# Designing an antibody against a Psychromonas DUF1059 domain-containing protein

Target sequence: MKTMTCRQLGGACEQSFQGETLEEIIEQNKLHIVEMMMQQDEQHIEAARKVKVLMEDSEAKRAWFANKQQLFDELPED

Starting antibody Fv (heavy chain H: and light chain L:, each numbered sequentially): VH: QVQLVQSGAEVKKPGSSVKVSCKASGYTDDFYIINWVRQAPGQGLEWMGRVFPKYGGTDYAEKFKKRVTITADKSTSTAYMELSSLRSEDTAVYYCARQELGNRYFGYWGQGTLVTVSS VL: EIVLTQSPDFQSVTPKEKVTITCSANSAVKNIYWYQQKPDQSPKLWVHGTSNLASGVPSRFSGSGSGTDFTLTINSLEAEDAATYYCHHSDKHPDTFGGGTKVEIK

The predicted pose of the binder on its target:
Amino acid sequence: MKTMTCRQLGGACEQSFQGETLEEIIEQNKLHIVEMMMQQDEQHIEAARKVKVLMEDSEAKRAWFANKQQLFDELPED
Amino acid sequence: QVQLVQSGAEVKKPGSSVKVSCKASGYTDDFYIINWVRQAPGQGLEWMGRVFPKYGGTDYAEKFKKRVTITADKSTSTAYMELSSLRSEDTAVYYCARQELGNRYFGYWGQGTLVTVSS
Amino acid sequence: EIVLTQSPDFQSVTPKEKVTITCSANSAVKNIYWYQQKPDQSPKLWVHGTSNLASGVPSRFSGSGSGTDFTLTINSLEAEDAATYYCHHSDKHPDTFGGGTKVEIK
Repeated sequence: MKTMTCRQLGGACEQSFQGETLEEIIEQNKLHIVEMMMQQDEQHIEAARKVKVLMEDSEAKRAWFANKQQLFDELPED
Repeated sequence: QVQLVQSGAEVKKPGSSVKVSCKASGYTDDFYIINWVRQAPGQGLEWMGRVFPKYGGTDYAEKFKKRVTITADKSTSTAYMELSSLRSEDTAVYYCARQELGNRYFGYWGQGTLVTVSS
Repeated sequence: EIVLTQSPDFQSVTPKEKVTITCSANSAVKNIYWYQQKPDQSPKLWVHGTSNLASGVPSRFSGSGSGTDFTLTINSLEAEDAATYYCHHSDKHPDTFGGGTKVEIK
């Protein structure tokens, strides 16, 4: 079990998520970001737009996921 | 140049369901929300709920939460509102309205769909 | 839930005269949005962010206010301005609308 924050995953706040895999943590953060955007939180909307632009480039997308996987792998167990 | 085109008028019996569609067109990004608002004859506007089509997130007014389902098909740019267990007081014009994410107002409205519930 | 109370419900006004429509909230809101609706038509965004006119809205319209008290003003009524006007807030769940103000030409 490891812990990562919304900001570490390209978001805008310190909300934390726990998971056995990066994929579990990303899924929790995705739901959080959607909820924040539905509430019209400007910082999360801005962060989501930046991630959206990055994800439109397949090379940048691969690099993003590789970076987050490395970050997860290097984190201590909870 | 954003347009919202809704499905046609419907006549329904009490206890049945209605599903109204709202197709979006125009040159905009996908960061938008579709709201559903109804207006009974001679009455004001009543917000029912919204959907974020890109991700499927929804938000419902408590009054309608048990009877309304709002969905979207992003491949066809179409949002849907289904209202079940219809009663005569559900007779109204049902509007979809587009809200750009980051804005709190409804910038574009569909033409409206009259739903008449009668025995 | 935030309740928006519009006043008056109805006014009949001589052409070229000033029209004032109020929208009062039972608790403070940051902004009010105004919509114009003509008979058998959809609402149209008219004013956003309390005071910003939507595209194509004539300059004879203005919006103002803060806290709980907001106004929409037509400084010289034209025939095409006859419509029902609704205020709206989106500060807290749920979104609500005022009851509407119907404006007619006398």

All structures and binding changes here are computational predictions, not experimental observations.

## 1. H:F52G

Does H:F52G raise predicted binding over the starting design, our first incumbent? It doesn't; it lowers it sharply. H:Phe52, in CDR-H2, lies against Met37 and Met38 on a target helix, and the variant has no reliable modelled pose. Flexible methionine side chains mould well around aromatic rings, and glycine presumably leaves them nothing to rest on.

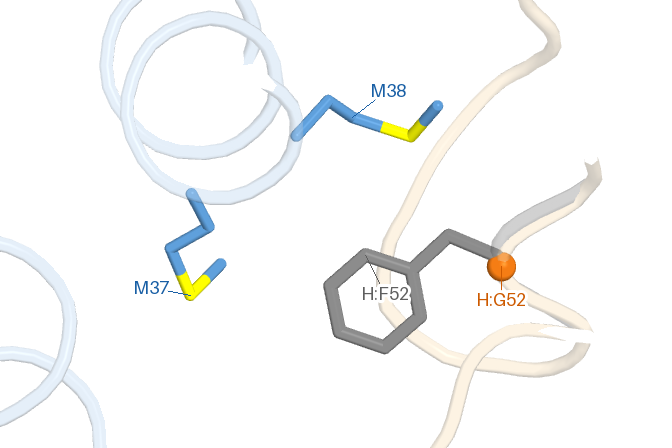
H:F52G is overlaid on the incumbent's pose near target Met37 and Met38, with the old side chain gray, the new one orange and target residues blue. The close-ups each come from a single predicted structure, whose polar contacts are dashed; the description keeps to bonds found in a majority of the models.

## 2. H:F31Q

Which is predicted to bind more strongly, H:F31Q or the incumbent? The incumbent, by far. H:Phe31, in CDR-H1, nestles among target Met37, Ala48, Arg49 and Lys52. Although the last two have charged tips, their stems are hydrocarbon, so the site offers plenty of nonpolar surface. Polar glutamine probably covers it poorly, and this variant cannot be placed with confidence.

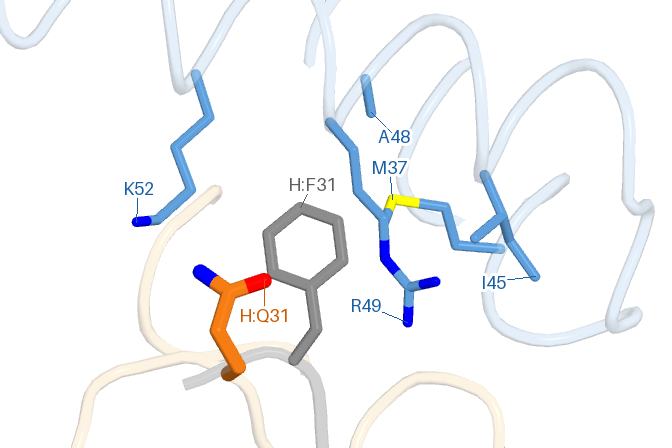
H:F31Q is shown with target Met37, Ile45, Ala48, Arg49 and Lys52.

## 3. H:F31L

What is the computed verdict on H:F31L? Strongly detrimental. Leucine keeps the position hydrophobic, yet no dependable pose replaces the one in which the ring touches target Met37, Ala48, Arg49 and Lys52. Greasiness alone seems insufficient: a smaller, branched side chain may be unable to match a broad, flat face.

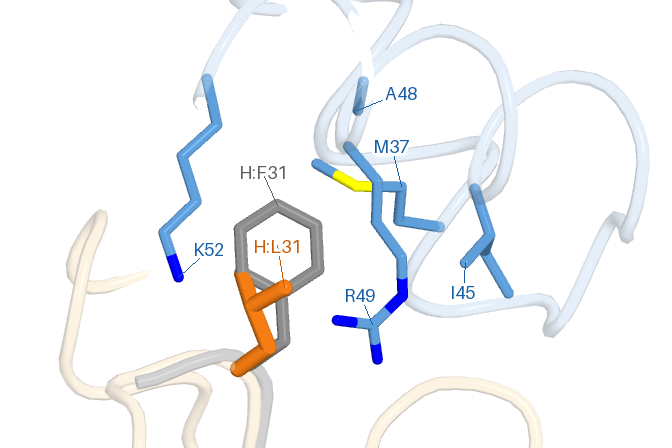
H:F31L is overlaid on the incumbent's pose near target Met37, Ile45, Ala48, Arg49 and Lys52.

## 4. H:D29Y + H:G102Y

Is predicted binding diminished in the H:D29Y + H:G102Y variant? Yes, greatly. In the incumbent, H:Asp29 of CDR-H1 forms a salt bridge with target Arg49, while H:Gly102 of CDR-H3 makes a backbone hydrogen bond to target Gln40. The variant's pose is uncertain. One tyrosine removes a charge and the other adds bulk where the loop runs close to the target, so either or both could be responsible.

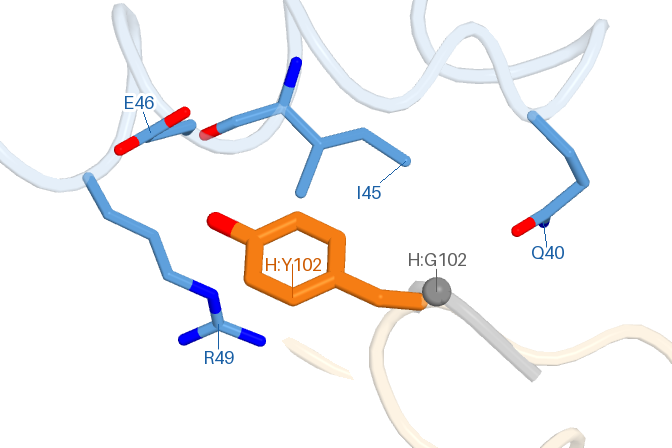
The H:G102Y mutation is overlaid on the incumbent's pose near target Gln40, Ile45, Glu46 and Arg49.

## 5. H:F31H

Does H:F31H improve predicted binding? It doesn't; binding is expected to fall steeply. Histidine offers a flat ring where H:Phe31 meets target Met37, Ala48, Arg49 and Lys52, but no convincing pose emerges. Its ring is smaller and more polar, which suggests that being aromatic is not enough either.

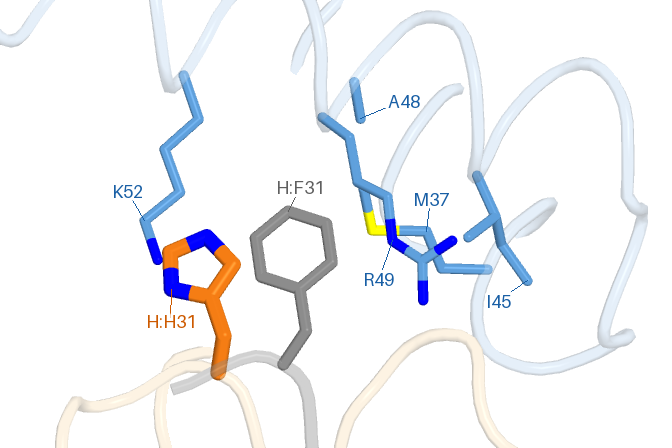
H:F31H appears beside target Met37, Ile45, Ala48, Arg49 and Lys52.

## 6. H:F31Y

Rank H:F31Y against the incumbent: which is modelled as the stronger binder? The incumbent, by a wide margin. Tyrosine keeps the whole ring and adds only a hydroxyl, yet the variant lacks a trustworthy pose. The site around target Met37 and Ala48 may have no room for the extra group, or no partner to repay its loss of water.

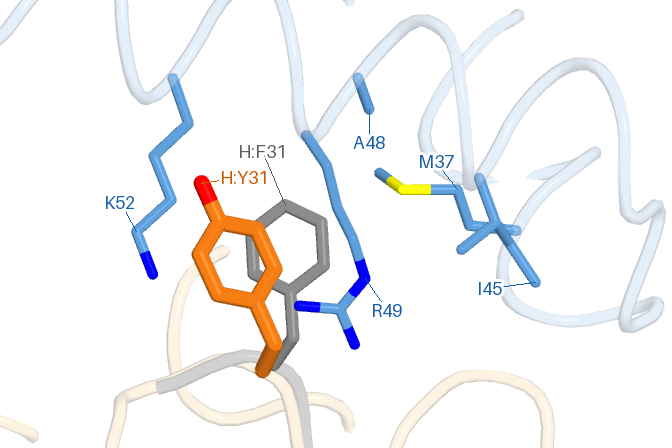
H:F31Y is overlaid on the incumbent's pose near target Met37, Ile45, Ala48, Arg49 and Lys52.

## 7. H:Y55D

What do the predictions make of H:Y55D? It is highly detrimental. H:Tyr55, in CDR-H2, covers target Val34 and Met37, and with aspartate the antibody's placement becomes unreliable. A short, charged side chain is likely a poor substitute against these two hydrophobic residues.

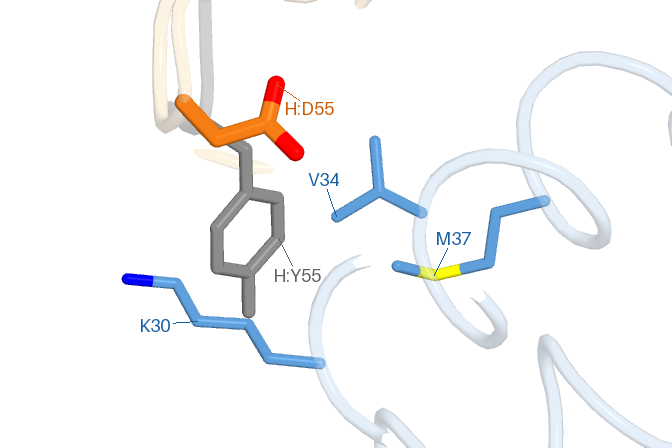
H:Y55D is overlaid on the incumbent's pose near target Lys30, Val34 and Met37.

## 8. H:F52S

Does H:F52S weaken predicted binding? Yes, severely. Small, polar serine replaces the ring that rests on target Met37 and Met38, and, as with glycine, no firm pose results. Together the two variants suggest that the methionines need a substantial nonpolar partner. The starting design remains the incumbent.

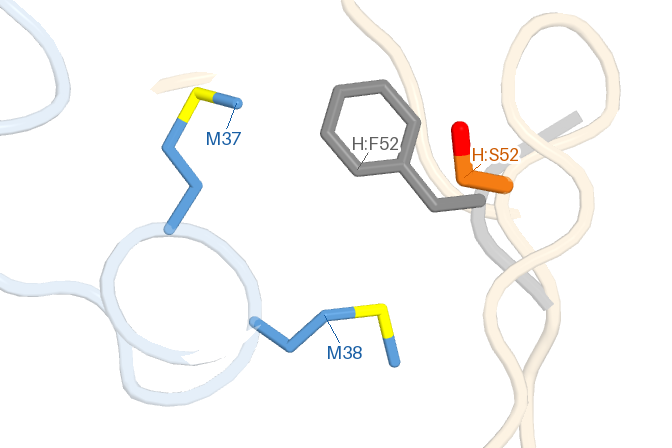
H:F52S is overlaid on the incumbent's pose near target Met37 and Met38.

## 9. H:L101I + H:G102P

Does H:L101I + H:G102P raise predicted binding? It does, and both CDR-H3 mutations pass into a new incumbent. H:Leu101 touches target Met37 and Ile45 and makes a backbone hydrogen bond to Arg49; isoleucine keeps only the Met37 contact. H:Pro102 gives up glycine's hydrogen bond to target Gln40 and leans on Arg49.

Elsewhere, H:Ile33 gains contact with target Met38, while H:Arg50 bonds to the Met38 backbone and presses on Gln40. H:Asp30 loses its salt bridge to target Lys52, and H:Tyr55 leaves Met37. Proline may help by stiffening the loop, but this trial alone cannot divide the credit.

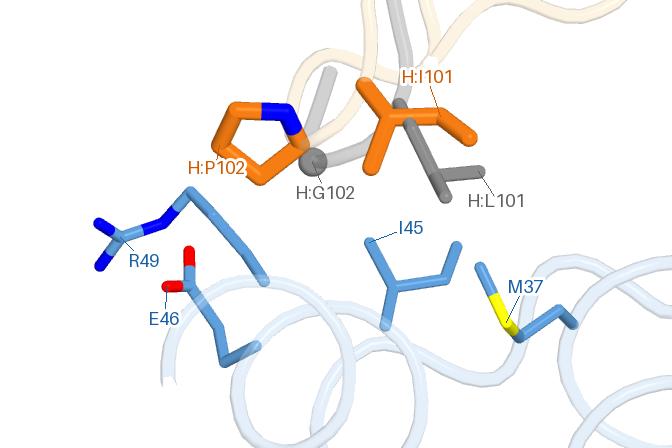
H:L101I + H:G102P is shown near target Met37, Ile45, Glu46 and Arg49, with the old binder overlaid on the new pose.

## 10. H:I101F + L:K30R

Which should bind more strongly in the model, H:I101F + L:K30R or the incumbent? The incumbent, by a long way. Position H:101 trades target Met37 for Ile45. In CDR-L1, L:Lys30 has a salt bridge to target Glu42, whereas arginine finds no lasting contact despite its matching charge.

The pose shifts, costing the incumbent's bridge from H:Asp29 to target Lys52 and the contacts of H:Ile33 and H:Arg50 with Met38. The bulky ring may displace the loop, but its effect cannot be separated from the light-chain mutation.

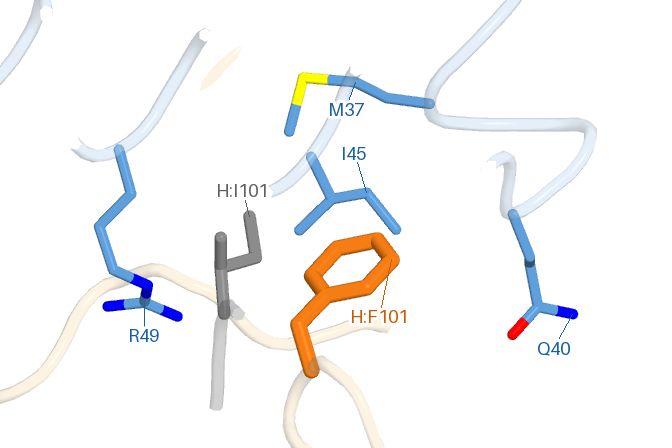
The H:I101F mutation is shown with target Met37, Gln40, Ile45 and Arg49.

## 11. H:I101L

What is the predicted verdict on H:I101L? Beneficial, and it becomes the incumbent. Where isoleucine touches only target Met37, leucine reaches Gln40 and Ile45 and restores the backbone hydrogen bond to Arg49. Branching farther from the backbone may suit this spot better.

The pose shifts: H:Asp30 regains target Lys52, H:Tyr55 meets target Ile33, and H:Ile33 moves from Met38 to Gln40. H:Phe31 leaves target Met37, and H:Arg50 loses its bond to Met38. This design differs from the start only by H:G102P, so the proline can now be credited with a predicted gain.

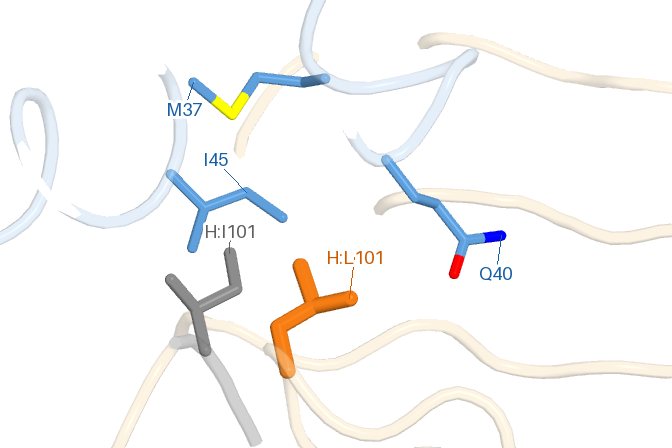
H:I101L is shown with target Met37, Gln40 and Ile45.

## 12. H:F52Y

Is predicted binding reduced in the H:F52Y variant? Yes, by a great deal. Tyrosine still lies against target Met37 and Met38, and the only contact lost is between H:Tyr55 and target Ile33. That hardly explains so large a drop. An added hydroxyl may be costly to bury beside the methionines.

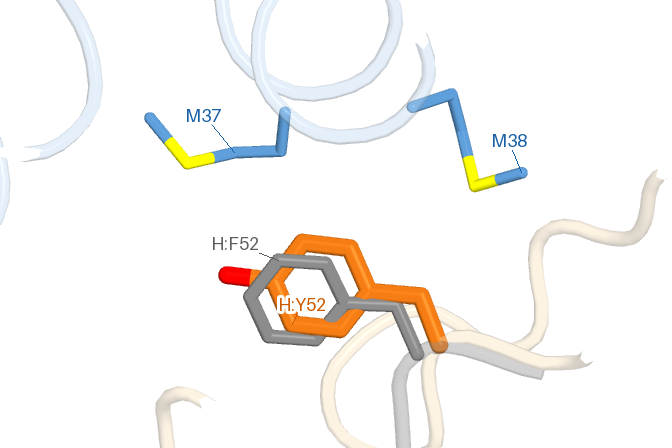
H:F52Y appears beside target Met37 and Met38.

## 13. H:I33L

Does H:I33L strengthen predicted binding? It doesn't; the prediction is essentially flat, so H:Ile33 stays. Both isomers at this CDR-H1 position rest against Gln40 in a target loop. Unlike position H:101, this spot seems indifferent to where the side chain branches.

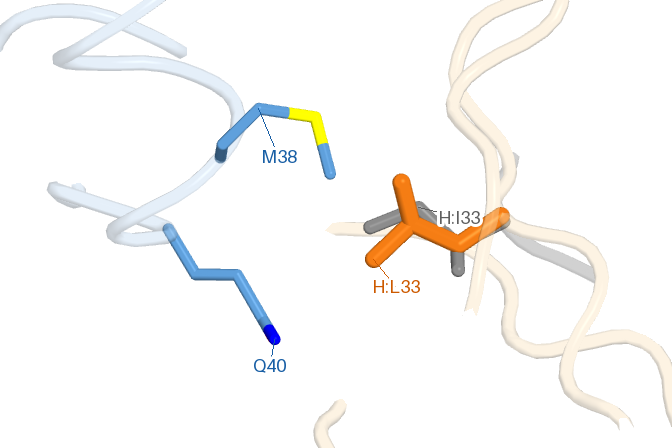
H:I33L is shown with target Met38 and Gln40.

## 14. H:F31G

Set H:F31G against the incumbent: which is expected to bind more tightly? The incumbent, by far. Its ring sits against target Ala48, Arg49 and Lys52, while glycine makes no sustained contact and the antibody adopts a different pose. H:Phe31 therefore appears to help position the whole antibody.

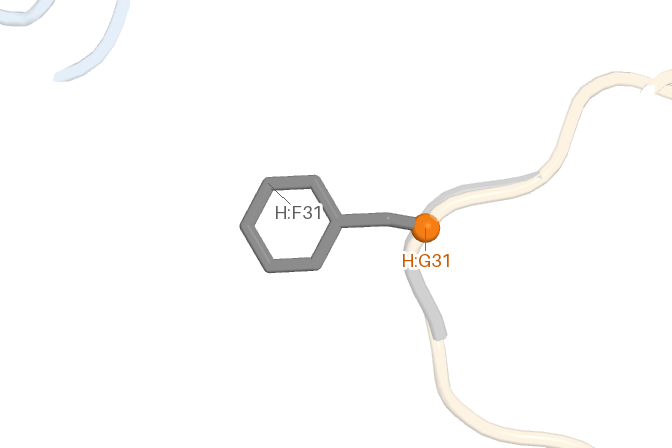
H:F31G is shown with the old binder overlaid on the new pose and no target residue near enough to draw.

## 15. H:D29E

How does the model judge H:D29E? Strongly detrimental. Glutamate keeps the negative charge that H:Asp29 uses to pair with target Arg49, yet the variant has no credible pose. One extra methylene might misplace the carboxylate or disturb CDR-H1, though the contacts cannot settle the cause.

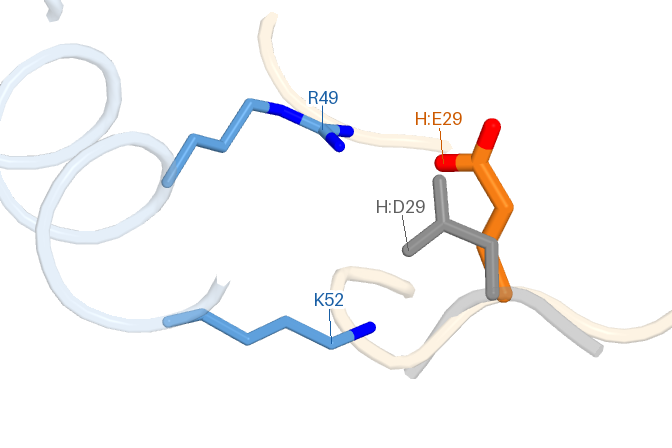
H:D29E is overlaid on the incumbent's pose near target Arg49 and Lys52.

## 16. H:P102S

Is computed binding diminished with H:P102S? Yes, substantially. Proline only grazes target Glu42, and serine only brushes Ile45 and Arg49, but the neighbours rearrange. H:Leu101 loses its packing against target Gln40 and its hydrogen bond to Arg49, and H:Arg104 releases the Gln40 backbone.

New backbone hydrogen bonds from H:Leu101 and H:Asn103 to target Gln40 apparently do not compensate. Proline's value probably lies in shaping CDR-H3 so that its neighbours sit well.

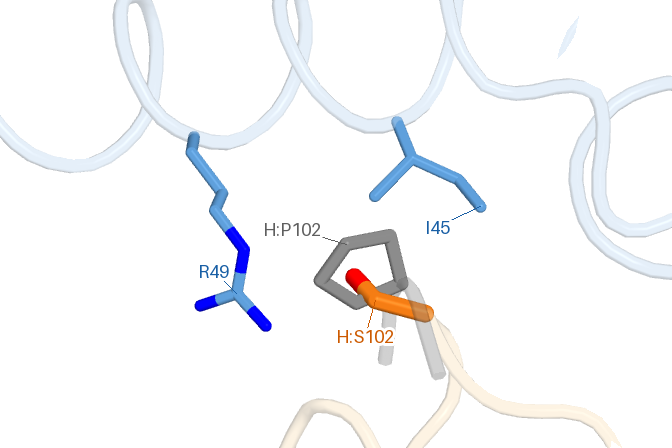
H:P102S is shown with target Ile45 and Arg49.

## 17. H:G57A

Does H:G57A increase predicted binding? It does, and the variant takes over as incumbent. In CDR-H2, H:Gly57 scarcely reaches target Met38, whereas alanine sits against it, with no other change in contacts. The methyl group likely fills a small gap and extends the nonpolar cover that H:Phe52 gives this methionine.

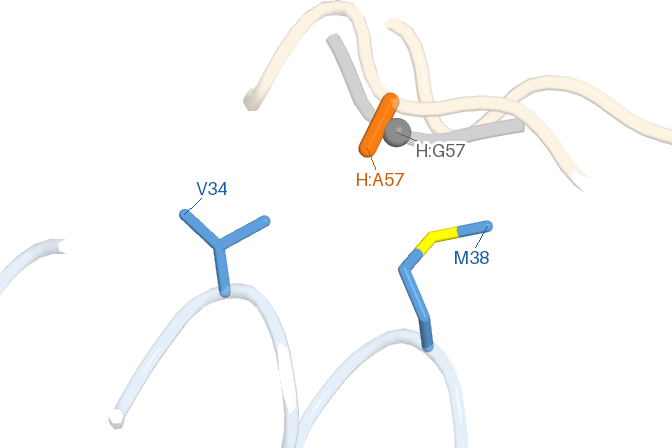
H:G57A is shown with target Val34 and Met38.

## 18. H:F31D

Which is the stronger predicted binder, H:F31D or the incumbent? The incumbent, by a large margin. An acid might seem a good match for target Arg49 and Lys52, but aspartate loses the ring's contacts with both and with Ala48, and merely skims Gln40.

The pose shifts and H:Arg50 gains target Met38, while H:Ile33 leaves Gln40 and the salt bridges of H:Asp29 and H:Asp30 both break. The ring seems to hold those acids within reach of their partners.

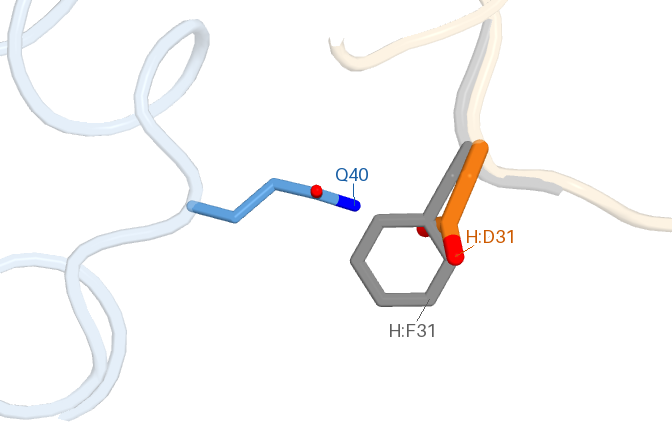
H:F31D is shown near target Gln40, with the old binder overlaid on the new pose.

## What this target wants from a binder

The best design, from trial 17, carries H:G57A + H:G102P and is predicted to bind far better than the start, with a confidently modelled interface.

Final sequence: VH: QVQLVQSGAEVKKPGSSVKVSCKASGYTDDFYIINWVRQAPGQGLEWMGRVFPKYGATDYAEKFKKRVTITADKSTSTAYMELSSLRSEDTAVYYCARQELPNRYFGYWGQGTLVTVSS VL: EIVLTQSPDFQSVTPKEKVTITCSANSAVKNIYWYQQKPDQSPKLWVHGTSNLASGVPSRFSGSGSGTDFTLTINSLEAEDAATYYCHHSDKHPDTFGGGTKVEIK

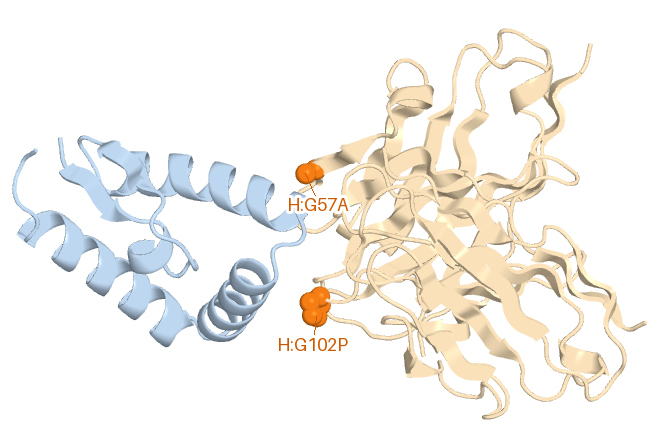
The final complex shows the target in pale blue, the binder in pale orange and the side chains that differ from the start as orange spheres.

The predictions favor close-fitting nonpolar cover for the target's Val34, Met37 and Met38: phenylalanine at H:52, tyrosine at H:55 and alanine's small methyl at H:57. Against target Ala48, Arg49 and Lys52, they favor phenylalanine at H:31 over every replacement tried. Beside it, H:Asp29 and H:Asp30 pair with target Arg49 and Lys52, although H:30 is never mutated here.

In CDR-H3, the model prefers leucine at H:101, against target Gln40 and Ile45, followed by a proline that probably shapes the loop. H:Gln99 hydrogen-bonds to target Gln40, and H:Arg104 to the backbone of Gln39 and Gln40, though neither is tested. Isoleucine and leucine serve about equally at H:33.

The predictions argue against shrinking the rings at H:31 and H:52, putting an acid at H:31 or H:55, or using serine at H:102. They also warn against assuming that a conservative mutation is safe: one added hydroxyl at H:31 or H:52, or one added methylene at H:29, brings a large predicted loss of binding.